Engineer: The target is phosphocarrier protein HPr from Burkholderiaceae: MAQALIEIGPKWGRYDTARAGEALAGAAGRFQSDIVVVANGRHANAKDAMSVVALRAKCGTRMQILSSGPDEDDALDSLASLLTQR

The starting binder is a nanobody: QVQLQESGGGLVQAGGSLRLSCAASERLSTLSSVGWFRQAPGREREFLAQILISSGRTYYAESVKDRTTISRDNAKNTVYLEMNNLNADDTGIYFCAAQQYDLDDGGKPRLYWGQGTQVTVSS

In silico complex, binder last:
């Protein structure tokens, strides 16, 4: 299992929450690994856009990413890079 | 494109109950999940409940889980939200949302939203 704690960057602050959820879930869906994101006292399957929206994460939110599977390191690196973009 | 229509809103007395309906323009089996959110004036939309269509598994926001039920009727292409013991903090616009994978765009998940239905709880 791979994991990281990140702070969501300003690029995500420019999306409305529904589009941010779609984008994260689409990116996560490319990997075989199971991916869980944790923020604001809730957890979500990163591949489920509605669950990601329910986190109410925004720019500056601290988020934990947990990845488990054959491509867990690539998944973690990709999502962390995406979520921290400036 | 999935269209969603909420109904069942209106004025409710404190302590009362509501039952909202969300009718989908497609069979529910084409959707991965359906859920409910609400938005009070001046606040962000708040997640309430979600049902995963293939498994029937449900998820609830902790703040409402003790008095809220999400359910579905596949024959009517409809998802329901029931909430009991209402109070003034439950006033707001209630939105149905659905997720569907976009097969024309690499299977990306897409969210569709209804227009919302107003619920007003009198104190």
């Amino acid at each position: 299992m791979a994991q990281a704690l990140i702070e969501i960057g300003p690029k995500w602050g420019r999306y409305d929450t529904a589009r941010a959820g779609e984008a994260l879930a689409g990116a996560a869906g490319r990997f075989q690994s199971d991916i869980v994101v944790v923020a604001n006292g809730r957890h979500a399957n990163a591949k489920d856009a509605m669950s990601v929206v329910a986190l109410r994460a925004k720019c500056g939110t601290r988020m934990q990413i947990l990845s488990s599977g054959p491509d867990e390191d690539d998944a973690l690196d990709s999502l962390a890079s995406l979520l921290t973009q400036r | 494109q999935v269209q969603l229509q909420e109904s069942g809103g209106g004025l409710v007395q404190a302590g009362g109950s509501l039952r909202l309906s969300c009718a989908a323009s497609e069979r529910l089996s084409t959707l991965s999940s359906v859920g409910w959110f609400r938005q009070a004036p001046g606040r962000e939309r708040e997640f309430l409940a979600q049902i995963l269509i293939s498994s029937g598994r449900t998820y609830y926001a902790e703040s409402v889980k003790d008095r809220t039920t999400i359910s579905r009727d596949n024959a009517k292409n409809t998802v329901y939200l029931e909430m009991n013991n209402l109070n003034a903090d439950d006033t707001g616009i209630y939105f149905c949302a659905a997720q569907q994978y976009d097969l024309d765009d690499g299977g990306k998940p897409r969210l569709y939203w209804g227009q919302g239905t107003q619920v007003t709880v009198s104190s």

Where do they meet?

Analyst: On a mostly helical face. Numbering each chain sequentially, the binder's Phe37 and Leu111 lie against target Met50, its Gln50 hydrogen-bonds to target Asp48 and Ser51, and its Gln99 bonds to the backbone of target Ala49 and Met50. All structures and binding outcomes here are computed, not measured.

Engineer: The first variant pairs Leu52Arg in CDR2 with Arg110Lys in CDR3. Leu52 grazes target Asp48, and Arg110 forms a salt bridge with target Glu22. Is it worth synthesizing for tighter binding?

Analyst: No, it is predicted to bind far worse. No reliable pose emerges, so contacts cannot show which change is responsible.

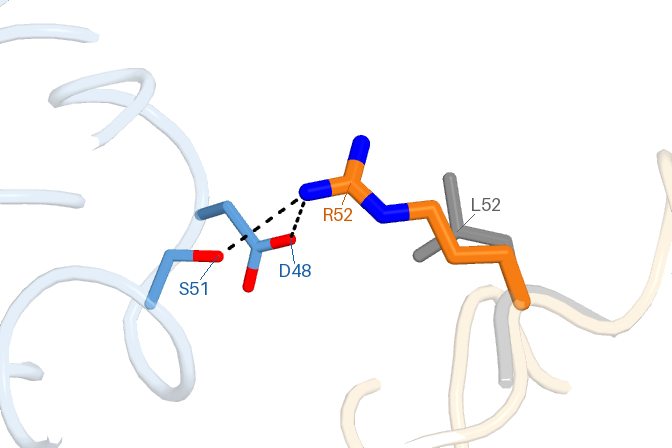
Leu52Arg near target Asp48 and Ser51, with the old side chain gray, the new one orange and target residues blue. Each close-up shows one of several predicted models, with close polar atoms joined by dashes; the description keeps to bonds found in a majority of the models.

Engineer: What does Ala97Met do? That CDR3 alanine only brushes target Met50.

Analyst: Predicted binding weakens, and the binder has no dependable placement. The longer side chain may be hard to accommodate in this version of the binder.

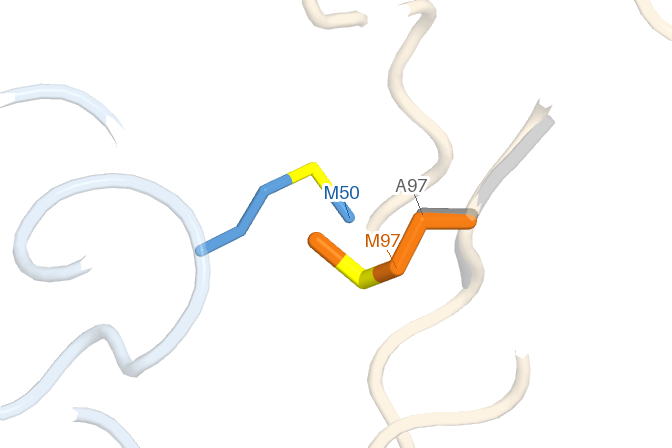
Ala97Met beside target Met50, with the variant laid onto the earlier pose.

Engineer: Ser29Phe in CDR1 comes with Arg57Ala in CDR2. Neither old residue has a steady target contact. Does this variant outperform the start?

Analyst: Yes, it is predicted to, and it becomes the working design. Neither new residue engages the target either, so the contacts leave the gain unexplained.

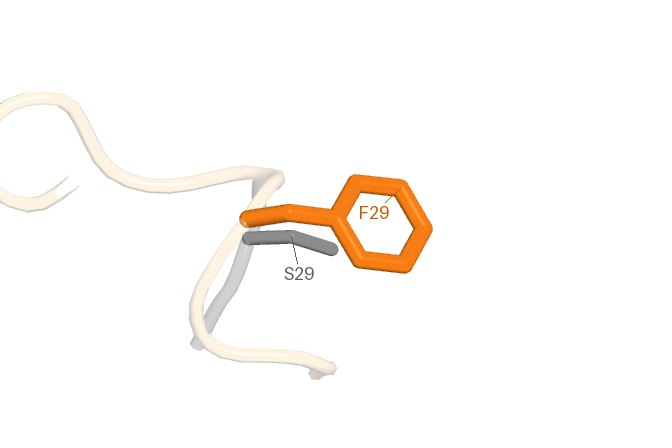
Ser29Phe, with no target residue close enough to draw.

Engineer: Leu52Tyr with Ala97Met, replacing light touches on target Asp48 and Met50: keep or toss?

Analyst: Toss; modelled binding falls sharply, with no trustworthy pose. Ala97Met is a suspect given its earlier result, but the changes are not separated here.

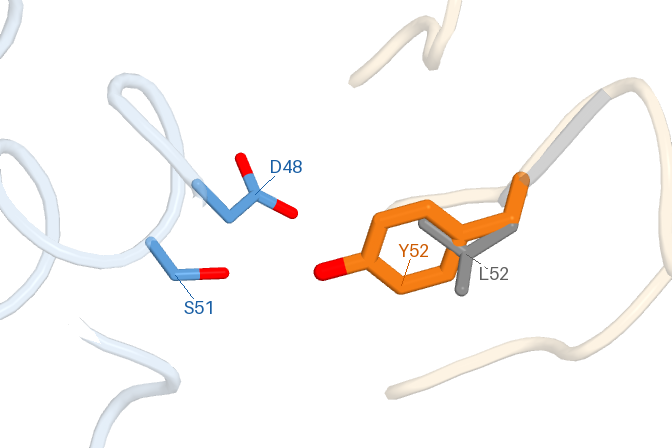
Leu52Tyr near target Asp48 and Ser51, with the variant laid onto the earlier pose.

Engineer: Now Leu52Tyr comes with Gly107His in CDR3. Leu52 skims target Asp48, and Gly107 has no lasting contact. Worth making?

Analyst: Likely yes; predicted binding improves, and both changes join the working design. Tyr52 rests against target Asp48 and hydrogen-bonds to it, while binder Gln50 loses its bond there. His107 lies on target Gly29 and bonds to its backbone, which a glycine leaves accessible. Binder Tyr101 also gains a bond to target Lys47's backbone. The wider polar network probably helps, though neither change can take sole credit.

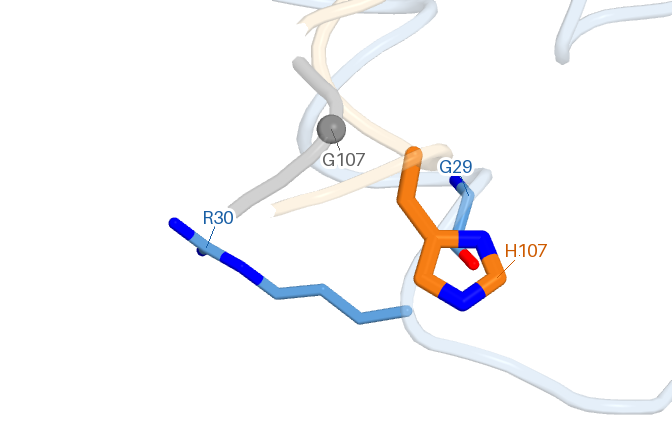
Gly107His by target Gly29 and Arg30, with the old binder laid onto the new pose.

Engineer: What follows from Ala98Tyr with Arg110Lys, both in CDR3? In the working design, Ala98 is just within reach of target Met50, and Arg110 of target Glu22.

Analyst: Computed binding becomes much weaker, with no credible pose. Tyrosine may crowd the loop's base, or lysine may replace arginine poorly; the pairing leaves that open.

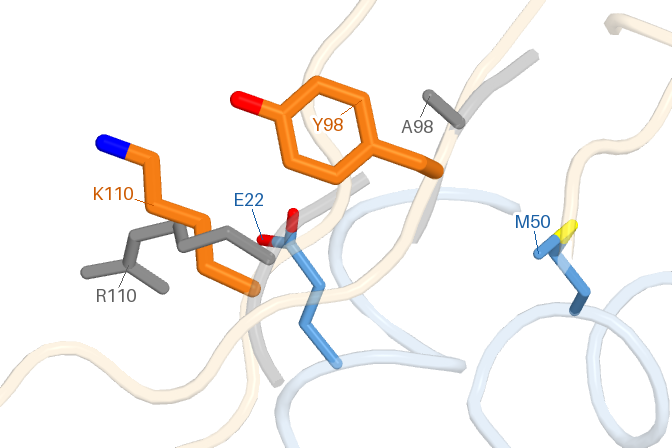
Arg110Lys and Ala98Tyr with target Glu22 and Met50.

Engineer: Does Leu103Pro beat the working design? That CDR3 leucine makes no consistent target contact.

Analyst: Yes, in the prediction, so it is carried forward. Pro103 stays off the target too, but binder Gln50 regains its bond to target Asp48, and binder Lys108 no longer sits near the like-charged target Arg30. Proline restricts the backbone and may favor a better-fitting loop shape.

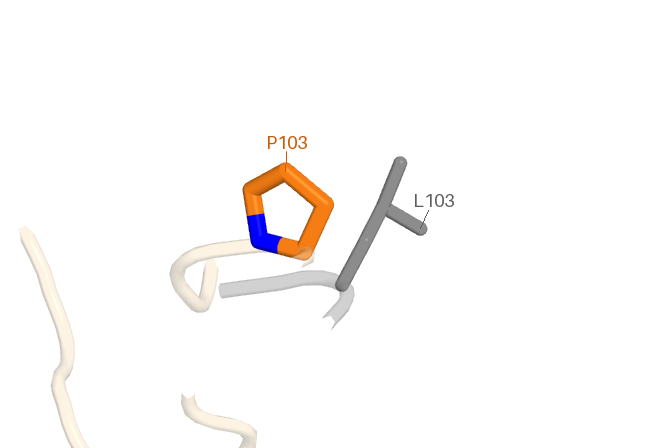
Leu103Pro, with no target residue within drawing range.

Engineer: Asp105Gln, at another CDR3 position without a steady contact: keep or toss?

Analyst: Either; predicted binding is about the same, and the working design retains aspartate. Gln105 finds no partner. Binder Gln50's bond to target Asp48 drops out, suggesting that this bond alone is not decisive.

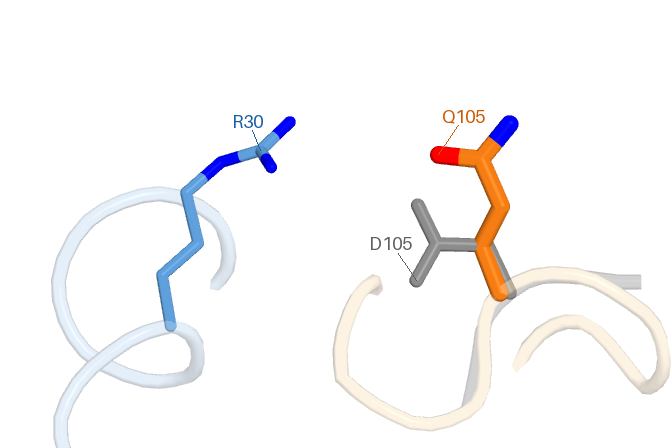
Asp105Gln and target Arg30.

Engineer: Gln50 in CDR2 hydrogen-bonds to target Asp48 and Ser51 and leans on target Met50. Is Gln50Tyr worth synthesizing?

Analyst: No, it is expected to bind far worse. Tyr50 presses against target Met50 and Ser51 but makes neither hydrogen bond. A rigid ring probably cannot place its hydroxyl where the flexible glutamine puts its amide.

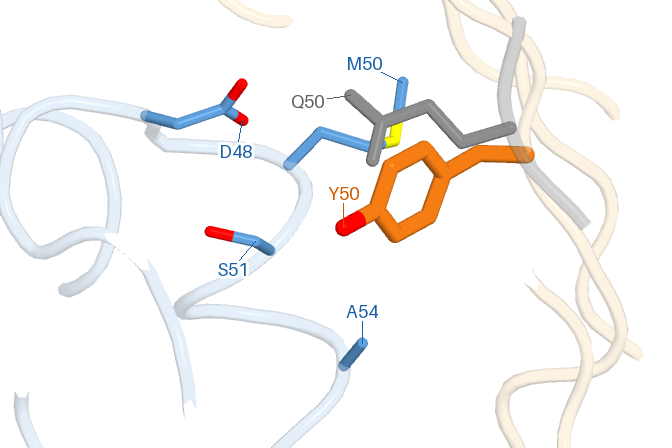
Gln50Tyr among target Asp48, Met50, Ser51 and Ala54.

Engineer: Tyr101 in CDR3 bonds to the backbone of target Lys47. What is the consequence of Tyr101His?

Analyst: A large drop in predicted binding. His101 holds no steady contact, probably because it is too short to reach. Other contacts rearrange, including loss of a salt bridge between binder Glu44 and target Lys58.

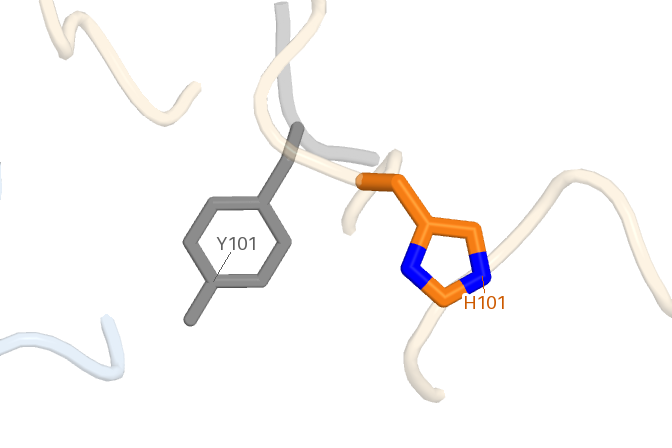
Tyr101His, with the old binder laid onto the new pose and no target residue near enough to draw.

Engineer: Ser33 in CDR1 lightly touches target Met50. Does Ser33Gln outperform the working design?

Analyst: No, it is predicted to underperform. Gln33 does settle against target Met50, while binder Gln50 loses its bond to target Asp48. That bond has vanished harmlessly before, so crowding or burying a polar amide may be the real cost.

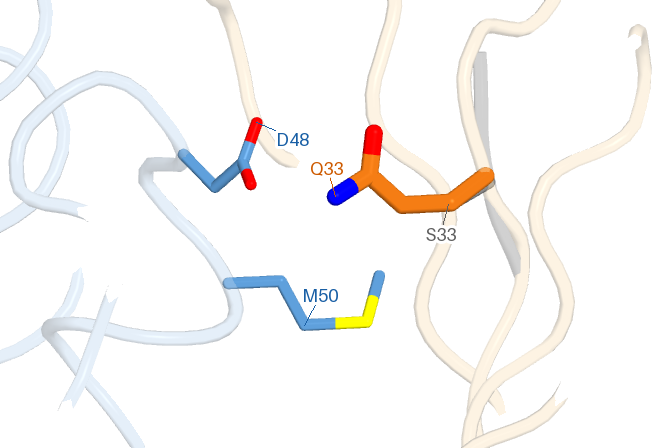
Ser33Gln near target Asp48 and Met50.

Engineer: Ala97Met comes up on the current working design, where Ala97 still only grazes target Met50. Keep or toss?

Analyst: Keep; modelled binding improves. Met97 nestles against target Met50, binder Pro109 adds contact with target Glu22, and binder Leu111's backbone gains a bond to target Arg19. Flexible, nonpolar methionine suits this hydrophobic spot, but apparently only in the right setting. Both earlier attempts lacked His107 and Pro103, which may shape CDR3 to make room.

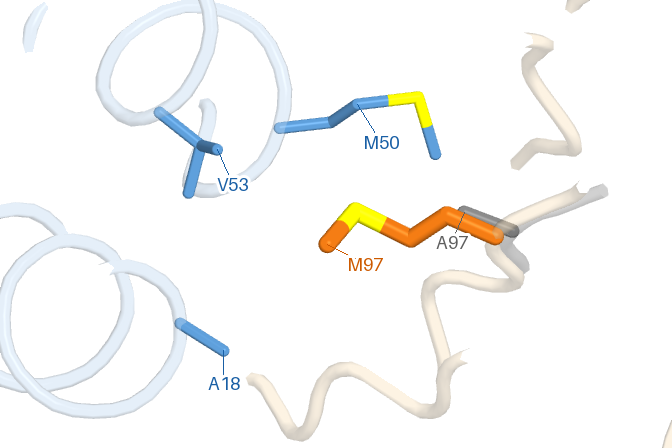
Ala97Met with target Ala18, Met50 and Val53.

Engineer: Pro109 in CDR3 sits against target Glu22, Ala25 and Ala49. Is Pro109Ile worth making?

Analyst: No, predicted binding is far worse, and no convincing pose remains. Isoleucine is also nonpolar, so the likely problem is its branched shape or the loss of proline's backbone constraint.

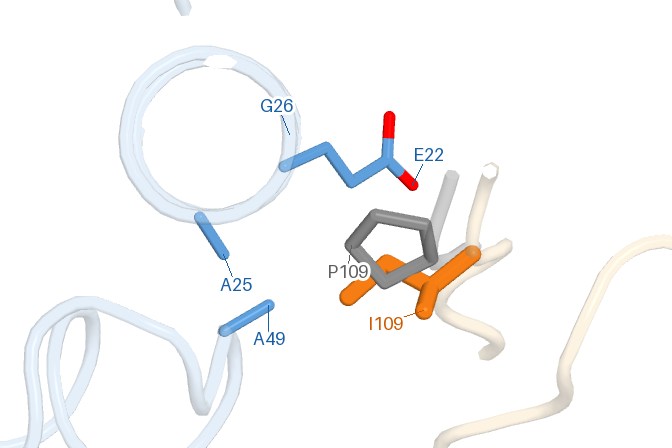
Pro109Ile by target Glu22, Ala25, Gly26 and Ala49, with the variant laid onto the earlier pose.

Engineer: What does Leu111Phe do? This CDR3 leucine contacts target Ala18, Glu22, Ala49 and Met50, and its backbone bonds to target Arg19 and Glu22.

Analyst: Computed binding becomes much weaker, and the pose shifts. Phe111 lies on target Glu22, Ala25 and Ala49, without the backbone bonds, and binder Gln99 loses its bond to target Met50. New framework contacts with target Asp16 and Thr17 do not compensate. The ring seems too large for leucine's niche.

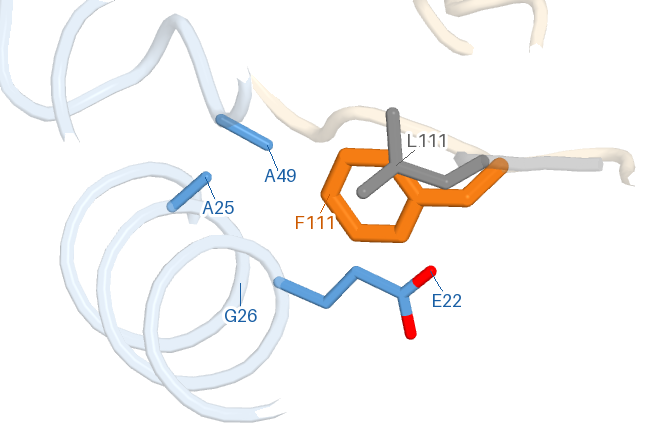
Leu111Phe by target Glu22, Ala25, Gly26 and Ala49, with the old binder laid onto the new pose.

Engineer: Tyr52Leu with Met97Ala replaces the residues resting on target Asp48 and Met50, including the tyrosine's hydrogen bond. Does it outperform the working design?

Analyst: No, it falls far short in the prediction. Both replacements make only glancing contact, and binder Leu111 loses its bond to target Arg19. The drop exceeds the gain from Met97 alone, suggesting that Tyr52 contributes too.

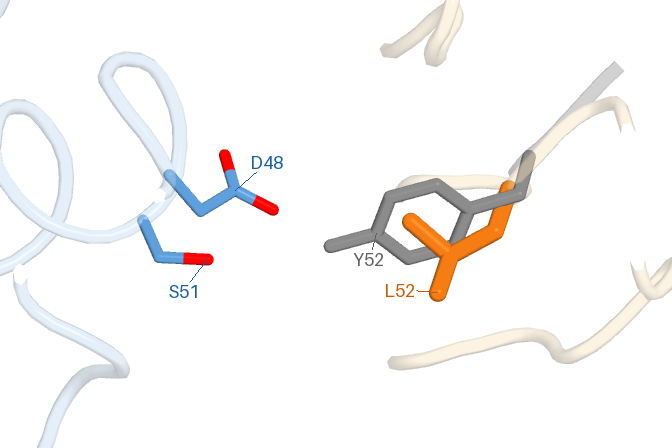
Tyr52Leu near target Asp48 and Ser51.

Engineer: Leu111Ala changes the leucine nested among target Ala18, Glu22, Ala49 and Met50. Keep or toss?

Analyst: Toss; predicted binding drops steeply, with no reliable pose. Alanine probably leaves the niche unfilled. Together with the phenylalanine result, this suggests a narrow size requirement.

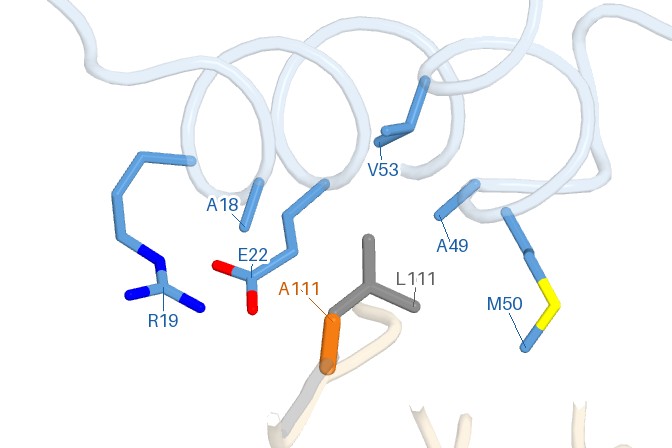
Leu111Ala among target Ala18, Arg19, Glu22, Ala49, Met50 and Val53, with the variant laid onto the earlier pose.

Engineer: Which design is best overall?

Analyst: The one carrying Ser29Phe, Leu52Tyr, Arg57Ala, Ala97Met, Leu103Pro and Gly107His, predicted to bind far better than the start: QVQLQESGGGLVQAGGSLRLSCAASERLFTLSSVGWFRQAPGREREFLAQIYISSGATYYAESVKDRTTISRDNAKNTVYLEMNNLNADDTGIYFCMAQQYDPDDGHKPRLYWGQGTQVTVSS

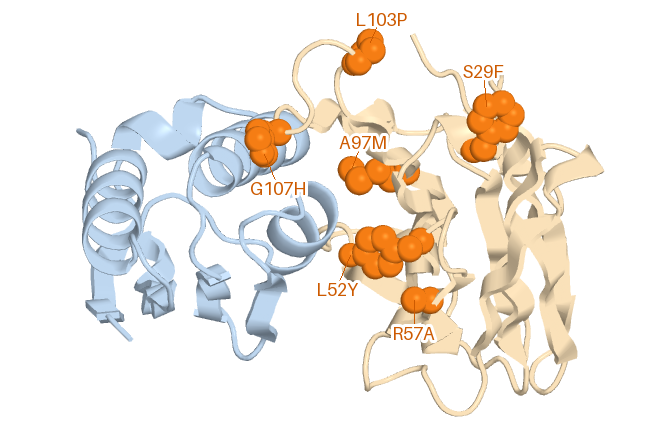
The final complex, with the target pale blue, the binder pale orange and side chains that differ from the start as orange spheres.

Engineer: What does this target want from a binder?

Analyst: The predictions favor a closely fitted nonpolar core around target Met50: binder Phe37, leucine at 111, and methionine at 97 where the surrounding loop allows it. Proline at 109 suits the neighboring alanine-rich surface, and proline at 103 may help shape the loop.

Around that core, they favor polar groups with the right reach. Binder Gln50 and Tyr52 meet target Asp48, while Gln99, Tyr101 and His107 bond to the target's backbone. Binder Arg110 and Glu44 form salt bridges with target Glu22 and Lys58, though neither is tested alone.

They disfavor tyrosine at 50, glutamine at 33, histidine at 101, isoleucine at 109, and either phenylalanine or alanine at 111. Near target Met50, added bulk is favored only when both its chemistry and its surroundings fit.